The target is a DUF7574 domain-containing protein from a marine sediment metagenome.

Target sequence: MAGNIYYSPEDFGLKVFAMAEKEPDYDFSMFVVWVDGEGMLFYAEDSGCSCPSPFEDIRHITQLLRIGDDRFGLESFYQTLSAWKEWNEGVSTDYLRRKVREHMEKRSG

Starting antibody Fv, numbered sequentially along each chain: VH: EVQLQQSGPVLVKPGASVKISCKASGYTDEDDSMHWVRQSNGKSLEWIGRIDTEDGSASYKHNFKDKASLTVDKSSSTAYMELHSLTSEDSAVYYCARDWHEYWGQGTTLTVSS VL: QAVVTQESALTTSPGETVTLTCRSSTGAVINGHDMNWVQEKPDHLFTGLIAGDTNRVPGVPARFSGSLIGDKAALTITGAQTEDEAIYFCALIGHSLDVFGGGTKLTVL

Computed backbone of the complex, before any changes:
């Protein structure tokens, strides 16, 4: 039985690659990017009160969104991240965007 | 390559405000932030805040929220930091930095003295 | 808030290998956050050395390498040279704010 995908990503063959998160208050909001052993990137966002663990409803890697190797996949990721940032003002996503961009450039080369 | 040129040293009296500029050249179109950092007494570095060079949104360390105001002028590739209500404790060297501290300006020395 | 801790001072000799360490009080290095390394030389000359824990900034000599050792980020200088005498800062790249360590003064005698 796999553990939590954020706290034990290795149970899914993943590592946490990059993330952005709102400073904790009475709730949490986070955007996480994972990487597998082949260099594929997967992402999801989650939010809630401080009681439940983040991402506790994710039991399979197929429940994550994947960044495809084409321009469309990367544009979908940016659109999703930008939408998340609109609800999480004050949180910078610039570093996360840079890491993903640089990683995807290496893959296409 | 990225190069950052800051405005020159400033000597002011307590209570004044100053505006420090940081002009970038060799810039790419990437979504990078301009960071501001100060060094007091030649010792530790304090991160002040960052500003997104595309949309102008800024984030500040809590203790600088009332001290600093960050802006950017995209047409001139110049970022600005305005410092308010200066005291002698604000005397320091102030730096702009890009690409998460990979590239640094030369520093702007601020002296607040009566 | 995170506190980033570094050795205050280290002494080495030309040709020796020296390792500087950097630890976040929150353990954020293993949660998808990066630790970057910066060198300060005399006359306030700041130069980025390592980004993303391990990636050497273009133009940085090959004797500088970054790594993760347990819960610490490490900067290793293999074959230290007299011009490496400097202050070395690490910076934790945070979600909404960045945190610098106190700096390590490296003396090369």
């Amino acid at each position: 039985m796999a553990g939590n995908i954020y706290y034990s990503p290795e149970d899914f063959g993943l590592k946490v690659f990059a993330m952005a998160e709102k400073e904790p208050d009475y709730d949490f909001s986070m955007f996480v990017v994972w990487v597998d052993g082949e260099g594929m990137l997967f992402y999801a966002e989650d939010s809630g009160c401080s009681c439940p663990s983040p991402f506790e409803d994710i039991r399979h890697i197929t429940q994550l969104l994947r960044i495809g190797d084409d321009r469309f996949g990367l544009e979908s990721f940016y659109q999703t991240l930008s939408a998340w940032k609109e609800w999480n003002e004050g949180v910078s996503t610039d570093y996360l965007r840079r890491k993903v961009r640089e990683h995807m450039e290496k893959r296409s080369g | 390559e990225v190069q950052l040129q800051q405005s020159g040293p400033v000597l002011v009296k307590p209570g004044a405000s100053v505006k420090i500029s940081c002009k970038a050249s060799g810039y790419t179109d990437e979504d990078d932030s301009m960071h501001w950092v100060r060094q007091s007494n030649g010792k530790s570095l304090e991160w002040i805040g960052r500003i997104d060079t595309e949309d102008g949104s800024a984030s500040y360390k809590h203790n600088f929220k009332d001290k600093a105001s960050l802006t950017v002028d995209k047409s001139s590739s110049t970022a600005y930091m305005e410092l308010h209500s200066l005291t002698s404790e604000d005397s320091a060297v102030y730096y702009c930095a890009r690409d998460w501290h990979e590239y640094w300006g030369q520093g702007t020395t601020l002296t607040v003295s009566s | 808030q995170a506190v980033v801790t570094q050795e205050s001072a280290l002494t080495t000799s030309p040709g020796e290998t020296v390792t500087l360490t950097c630890r976040s009080s929150t353990g954020a290095v293993i949660n998808g956050h990066d630790m970057n390394w910066v060198q300060e030389k005399p006359d306030h000359l700041f130069t980025g050395l390592i980004a993303g824990d391990t990636n050497r900034v273009p133009g940085v000599p090959a004797r500088f390498s970054g790594s993760l050792i347990g819960d610490k980020a490490a900067l290793t200088i293999t074959g230290a040279q007299t011009e490496d005498e400097a202050i070395y800062f690490c910076a934790l790249i945070g979600h909404s704010l960045d945190v610098f360590g106190g700096g390590t003064k490296l003396t090369v005698l």

All structures and binding effects here are computed estimates, and none has been tested experimentally.

## Round 1: heavy R50N

Heavy Arg50 in CDR-H2 rests against target Ser92. Replacing it with Asn is predicted to be tolerated, with no real change, and the starting design remains the parent. Asn only grazes Ser92, and heavy Ser33 loses its hydrogen bond to target Asp94. Arg50 apparently contributes little in this pose.

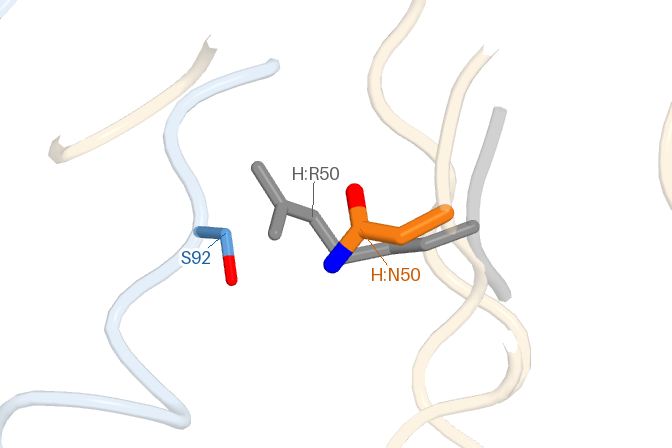
Heavy R50N beside target Ser92, with the old side chain gray, the new one orange and target residues blue. Throughout, dashed lines are the polar contacts of just the one model drawn; the description keeps to bonds found in a majority of the models.

## Round 2: light I93F

Light Ile93 in CDR-L3 packs against Tyr95 on a target helix. With Phe here, predicted affinity is lower, so the parent stays. The model finds no reliable pose, but the ring may be too bulky for the space beside Tyr95.

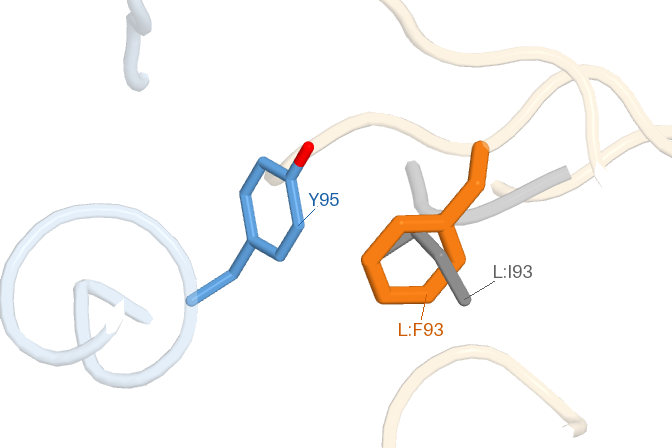
Light I93F next to target Tyr95.

## Round 3: light I93V

The same Ile against target Tyr95 now becomes Val. This is predicted to strengthen binding, and the variant becomes the parent.

Val keeps the Tyr95 contact, and heavy Arg50 gains a salt bridge to target Asp94. Packing is lost between light Asp34 and target Lys99, and between light His95 and target Glu21. Taken with the Phe result, this suggests that a smaller hydrophobic group lets the helix settle better.

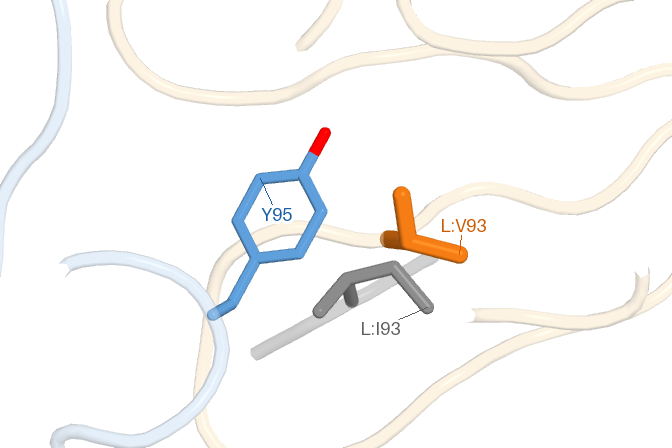
Light I93V next to target Tyr95.

## Round 4: heavy D52Q, D55F and D99N

Heavy Asp52 pairs with target Arg97 but lies near the like-charged target Asp94. Heavy Asp55 pairs with target Lys85, and heavy Asp99 in CDR-H3 brushes target Arg98. The triple mutant is less likely to bind, by the model, and is dropped. Its pose is uncertain. Removing so much negative charge opposite basic residues is a plausible cause, though no single mutation can be blamed.

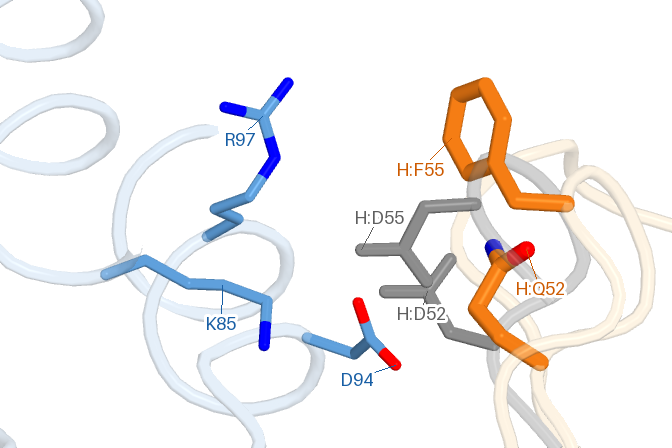
Heavy D52Q and D55F with target Lys85, Asp94 and Arg97.

## Round 5: light D34A

Light Asp34 in CDR-L1 packs against and hydrogen-bonds to target Tyr95, and forms a salt bridge with target Lys99. Ala is predicted to be very damaging, and the parent is kept. No dependable pose emerges. A methyl group can make neither polar interaction, so the carboxylate is probably an anchor.

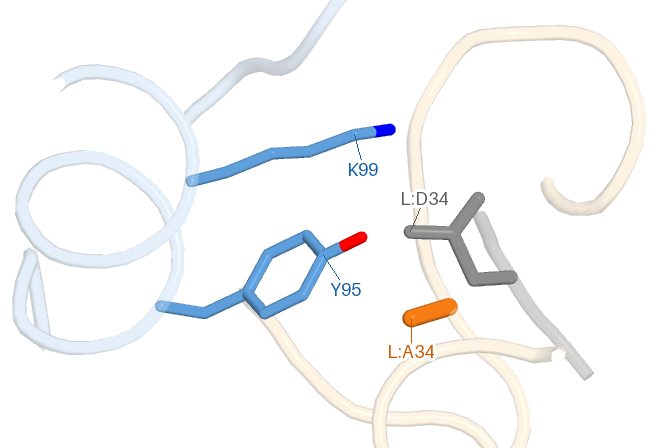
Light D34A with target Tyr95 and Lys99.

## Round 6: heavy D52W

Heavy Asp52, between its partner Arg97 and the acidic Asp94 on the target, changes to Trp. Predicted affinity is much lower, and the mutation is discarded. The complex cannot be modeled with confidence. Trp gives up the salt bridge and probably crowds this polar spot.

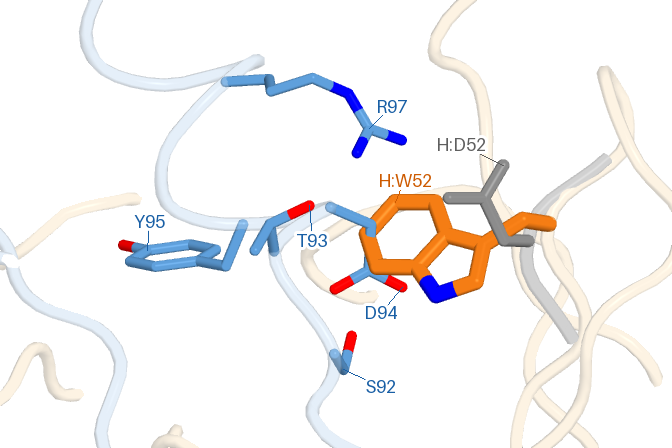
Heavy D52W laid onto the parent's pose, with target Ser92, Thr93, Asp94, Tyr95 and Arg97.

## Round 7: heavy D52H and light G94W

Heavy Asp52, still paired with target Arg97, becomes His. Light Gly94 in CDR-L3, which skims target Met19 and Tyr95, becomes Trp. The pair is computed to be strongly unfavorable, leaving the parent unchanged. No convincing pose results, and either the lost charge or the added bulk could be responsible.

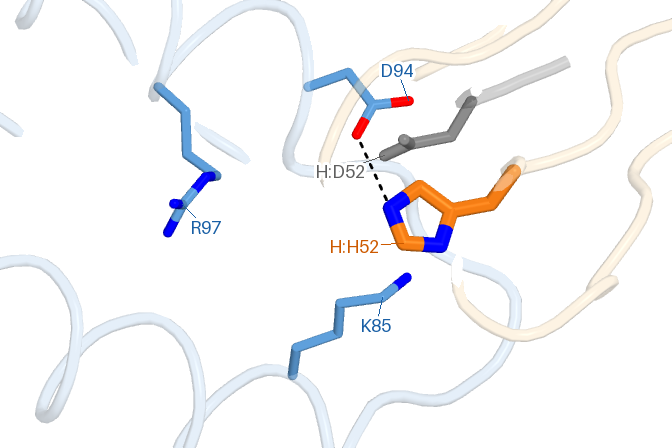
Heavy D52H with target Lys85, Asp94 and Arg97.

## Round 8: heavy S57T

Heavy Ser57 in CDR-H2 makes only slight contact with target Lys85. Thr is predicted to strengthen binding greatly, giving a new parent.

Thr57 hydrogen-bonds to Lys85 and packs against Gly90 and Ser92 in a target loop, although heavy Glu30 loses a salt bridge to target Arg101. The added methyl likely fills space against the loop, while the branched side chain holds the hydroxyl toward Lys85.

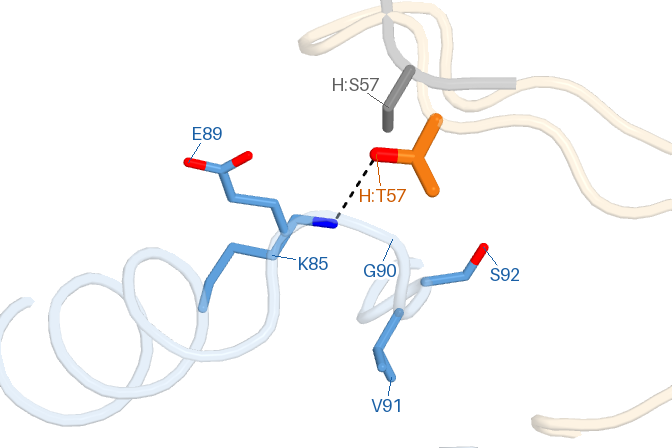
Heavy S57T with target Lys85, Glu89, Gly90, Val91 and Ser92.

## Round 9: heavy D52S

Ser replaces heavy Asp52 and its salt bridge to target Arg97. By the model this variant is less likely to bind, so the parent stands.

Ser hydrogen-bonds to target Asp94, but heavy Arg50 loses both its packing and its salt bridge there. Since even a small replacement falls short, the charge at heavy 52 seems to matter as well as the size.

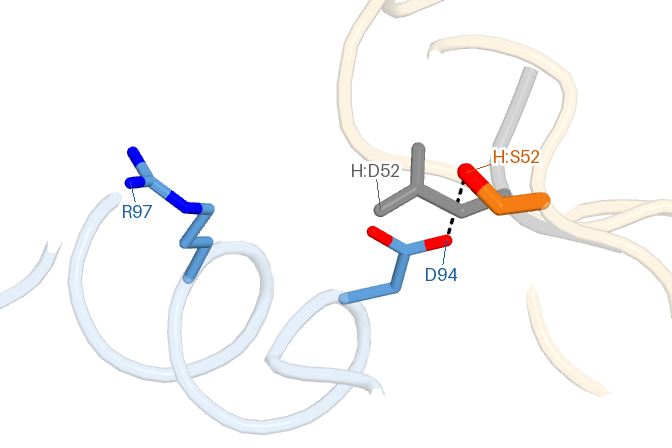
Heavy D52S with target Asp94 and Arg97.

## Round 10: heavy S59P, light G32Y and D34K

Heavy Ser59 in CDR-H2 hydrogen-bonds to target Ser92. Light Gly32 in CDR-L1 lightly touches target Val16, Phe17, Ala18 and Tyr95, while light Asp34 engages target Tyr95 and Lys99. Together the mutations are predicted to weaken binding severely and are rejected.

No trustworthy pose is found. Lys would face the like-charged Lys99, Pro has no hydroxyl, and Tyr may not fit, but these effects cannot be separated.

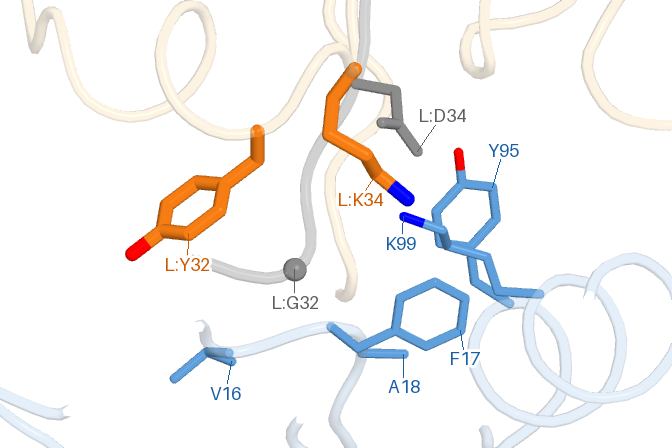
Light G32Y and D34K laid onto the parent's pose, with target Val16, Phe17, Ala18, Tyr95 and Lys99.

## Round 11: heavy D31S and D99G

Heavy Asp31 in CDR-H1 forms salt bridges with target Arg97 and Arg101, plus a backbone hydrogen bond to Arg97. Heavy Asp99 lies against target Arg98. The combination is predicted to be advantageous and is carried forward.

Ser31 now packs on Arg98, which Gly99 hardly reaches. Heavy Asp52 gains packing against target Asp94, and light Asn55 a hydrogen bond to target Lys106. These contacts don't clearly explain the gain, but Asp31's salt bridges appear dispensable in this combination.

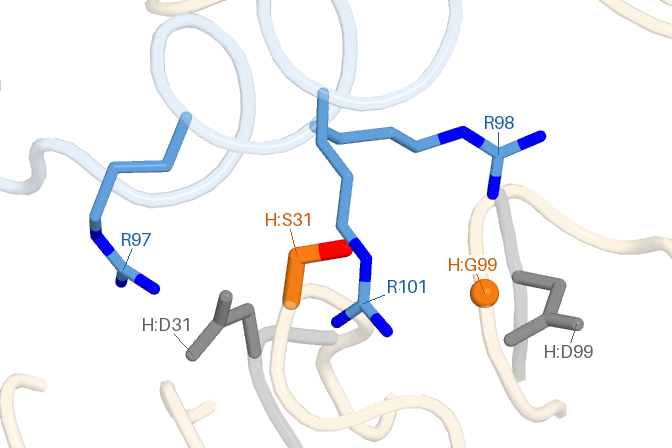
Heavy D31S and D99G with target Arg97, Arg98 and Arg101.

## Round 12: heavy R50I and S59Y

Heavy Arg50 packs and pairs with target Asp94, and heavy Ser59 hydrogen-bonds to target Ser92. With Ile and Tyr in their places, predicted affinity falls sharply, and the parent is retained.

Tyr59 covers target Gly90, Val91 and Ser92 and hydrogen-bonds to target Lys85, but heavy Thr57 loses its own bond to that lysine. Ile50 scarcely reaches Asp94. Heavy Asp52 loses target Arg97 and sits near Asp94's charge. The added packing probably cannot repay the disrupted polar network. Unlike in round 1, Arg50 has a salt bridge to lose.

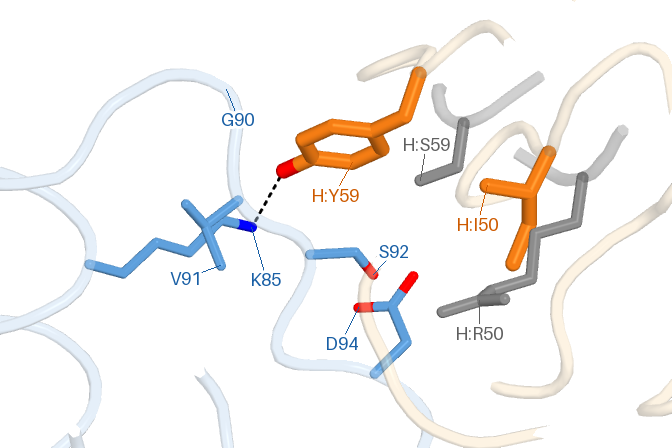
Heavy R50I and S59Y with target Lys85, Gly90, Val91, Ser92 and Asp94.

## Round 13: heavy S31P, light I30T and H33Y

Heavy Ser31 packs on target Arg98, while light Ile30 and His33 in CDR-L1 have no consistent target contact. The set is computed to be favorable and becomes the parent.

Pro31 just grazes target Arg101, and light Thr30 and Tyr33 still make no stable contact. Light Gly32 gains a backbone hydrogen bond to target Lys99, while heavy Glu30 comes near the like-charged target Glu105. The benefit may come from loop shape, but it cannot be assigned to one mutation.

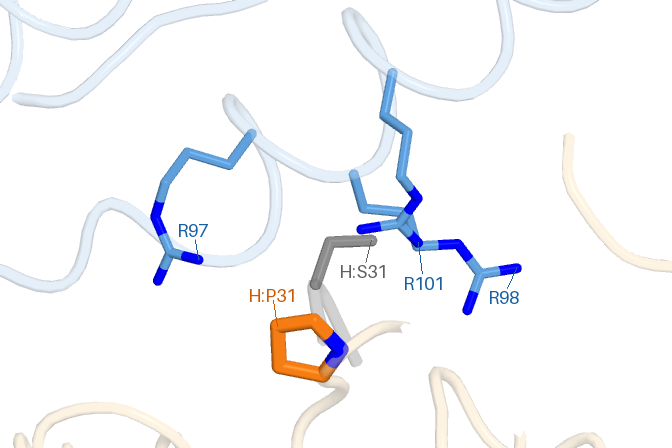
Heavy S31P with target Arg97, Arg98 and Arg101.

## Round 14: heavy T57S

Heavy Thr57, which hydrogen-bonds to target Lys85 and packs on target Gly90 and Ser92, reverts to Ser. The model rates this much less likely to bind, so Thr stays.

Ser keeps the loop packing but loses the hydrogen bond. Salt bridges from heavy Asp55 to target Lys85 and heavy Lys65 to target Glu23 don't compensate, and heavy Asp52 again lies near target Asp94's charge. This supports the idea that Thr's methyl helps position its hydroxyl.

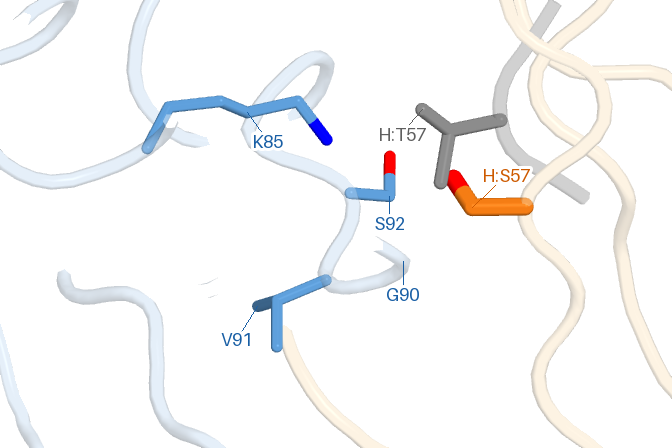
Heavy T57S with target Lys85, Gly90, Val91 and Ser92.

## Round 15: heavy S59D

Heavy Ser59, hydrogen-bonded to target Ser92, changes to Asp. This is predicted to be highly damaging and is not adopted.

The hydrogen bond survives and heavy Asp55 pairs with target Lys85, but heavy Asp52 has an unfavorable approach to target Asp94. Extra negative charge may unsettle an already acidic CDR-H2, though the contacts don't explain so large a loss.

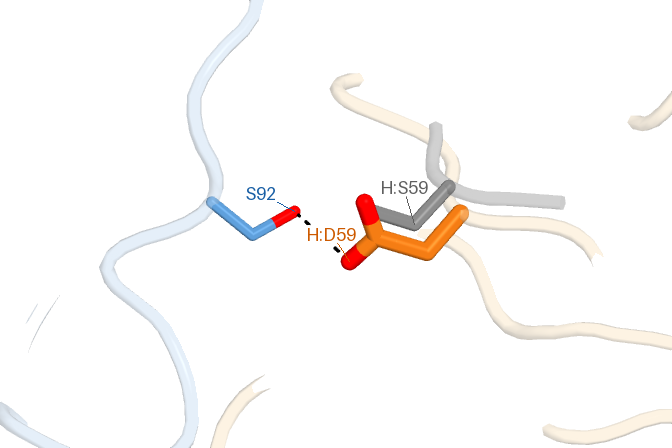
Heavy S59D beside target Ser92.

## Round 16: heavy R50V, light D34V and G94D

Heavy Arg50 pairs with target Asp94, light Asp34 engages target Tyr95 and Lys99, and light Gly94 brushes Tyr95. These mutations are predicted to weaken binding greatly, and the parent is kept. The pose is unreliable. Both valines remove salt-bridging groups, and round 5 suggests that losing Asp34 alone could suffice.

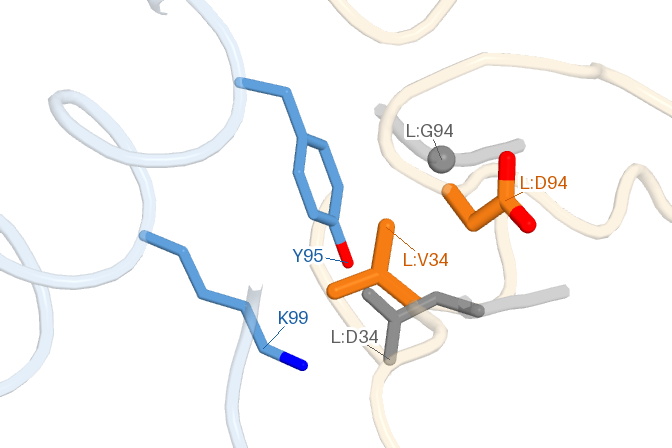
Light D34V and G94D with target Tyr95 and Lys99.

## The resulting design

The best design is the parent from round 13, carrying heavy D31P, S57T and D99G with light I30T, H33Y and I93V. Its interface is modeled confidently, and its predicted affinity is much higher than the starting design's.

Final sequence: VH: EVQLQQSGPVLVKPGASVKISCKASGYTDEPDSMHWVRQSNGKSLEWIGRIDTEDGTASYKHNFKDKASLTVDKSSSTAYMELHSLTSEDSAVYYCARGWHEYWGQGTTLTVSS VL: QAVVTQESALTTSPGETVTLTCRSSTGAVTNGYDMNWVQEKPDHLFTGLIAGDTNRVPGVPARFSGSLIGDKAALTITGAQTEDEAIYFCALVGHSLDVFGGGTKLTVL

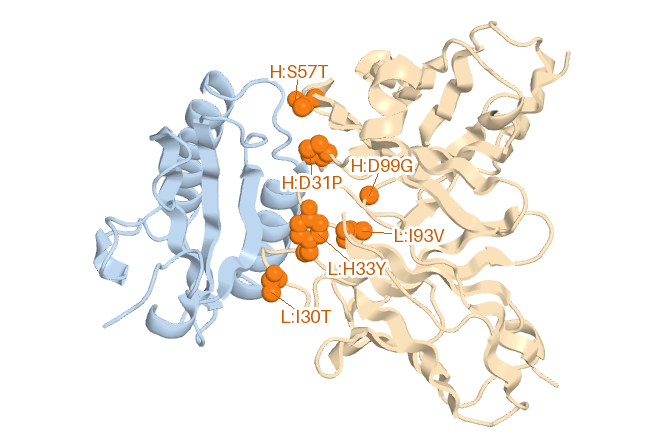
The final complex, with the target pale blue, the binder pale orange and side chains that differ from the start as orange spheres.

## What this target wants

The modeled interface centers on the target helix from Asp94 to Arg101. The predictions favor carboxylates facing its basic residues, particularly light Asp34 at Lys99 and Tyr95, and heavy Asp52 at Arg97. Heavy Arg50 supplies the opposite charge for target Asp94. Heavy Trp100 covers target Asp94, Tyr95 and Arg98, while heavy Glu30, Asp32, Glu54 and Glu102 pair with the arginines, although these binder positions are never varied.

Elsewhere the predictions favor compact side chains: Val at light 93 against target Tyr95, Thr at heavy 57 between target Lys85 and the Gly90–Ser92 loop, and neutral Ser at heavy 59 beside target Ser92.

They argue against stripping the charge from light 34 or heavy 52, placing a large ring at light 93 or heavy 52, and adding an acid at heavy 59. More salt bridges do not guarantee higher predicted affinity, since the best design does without the aspartate at heavy 31.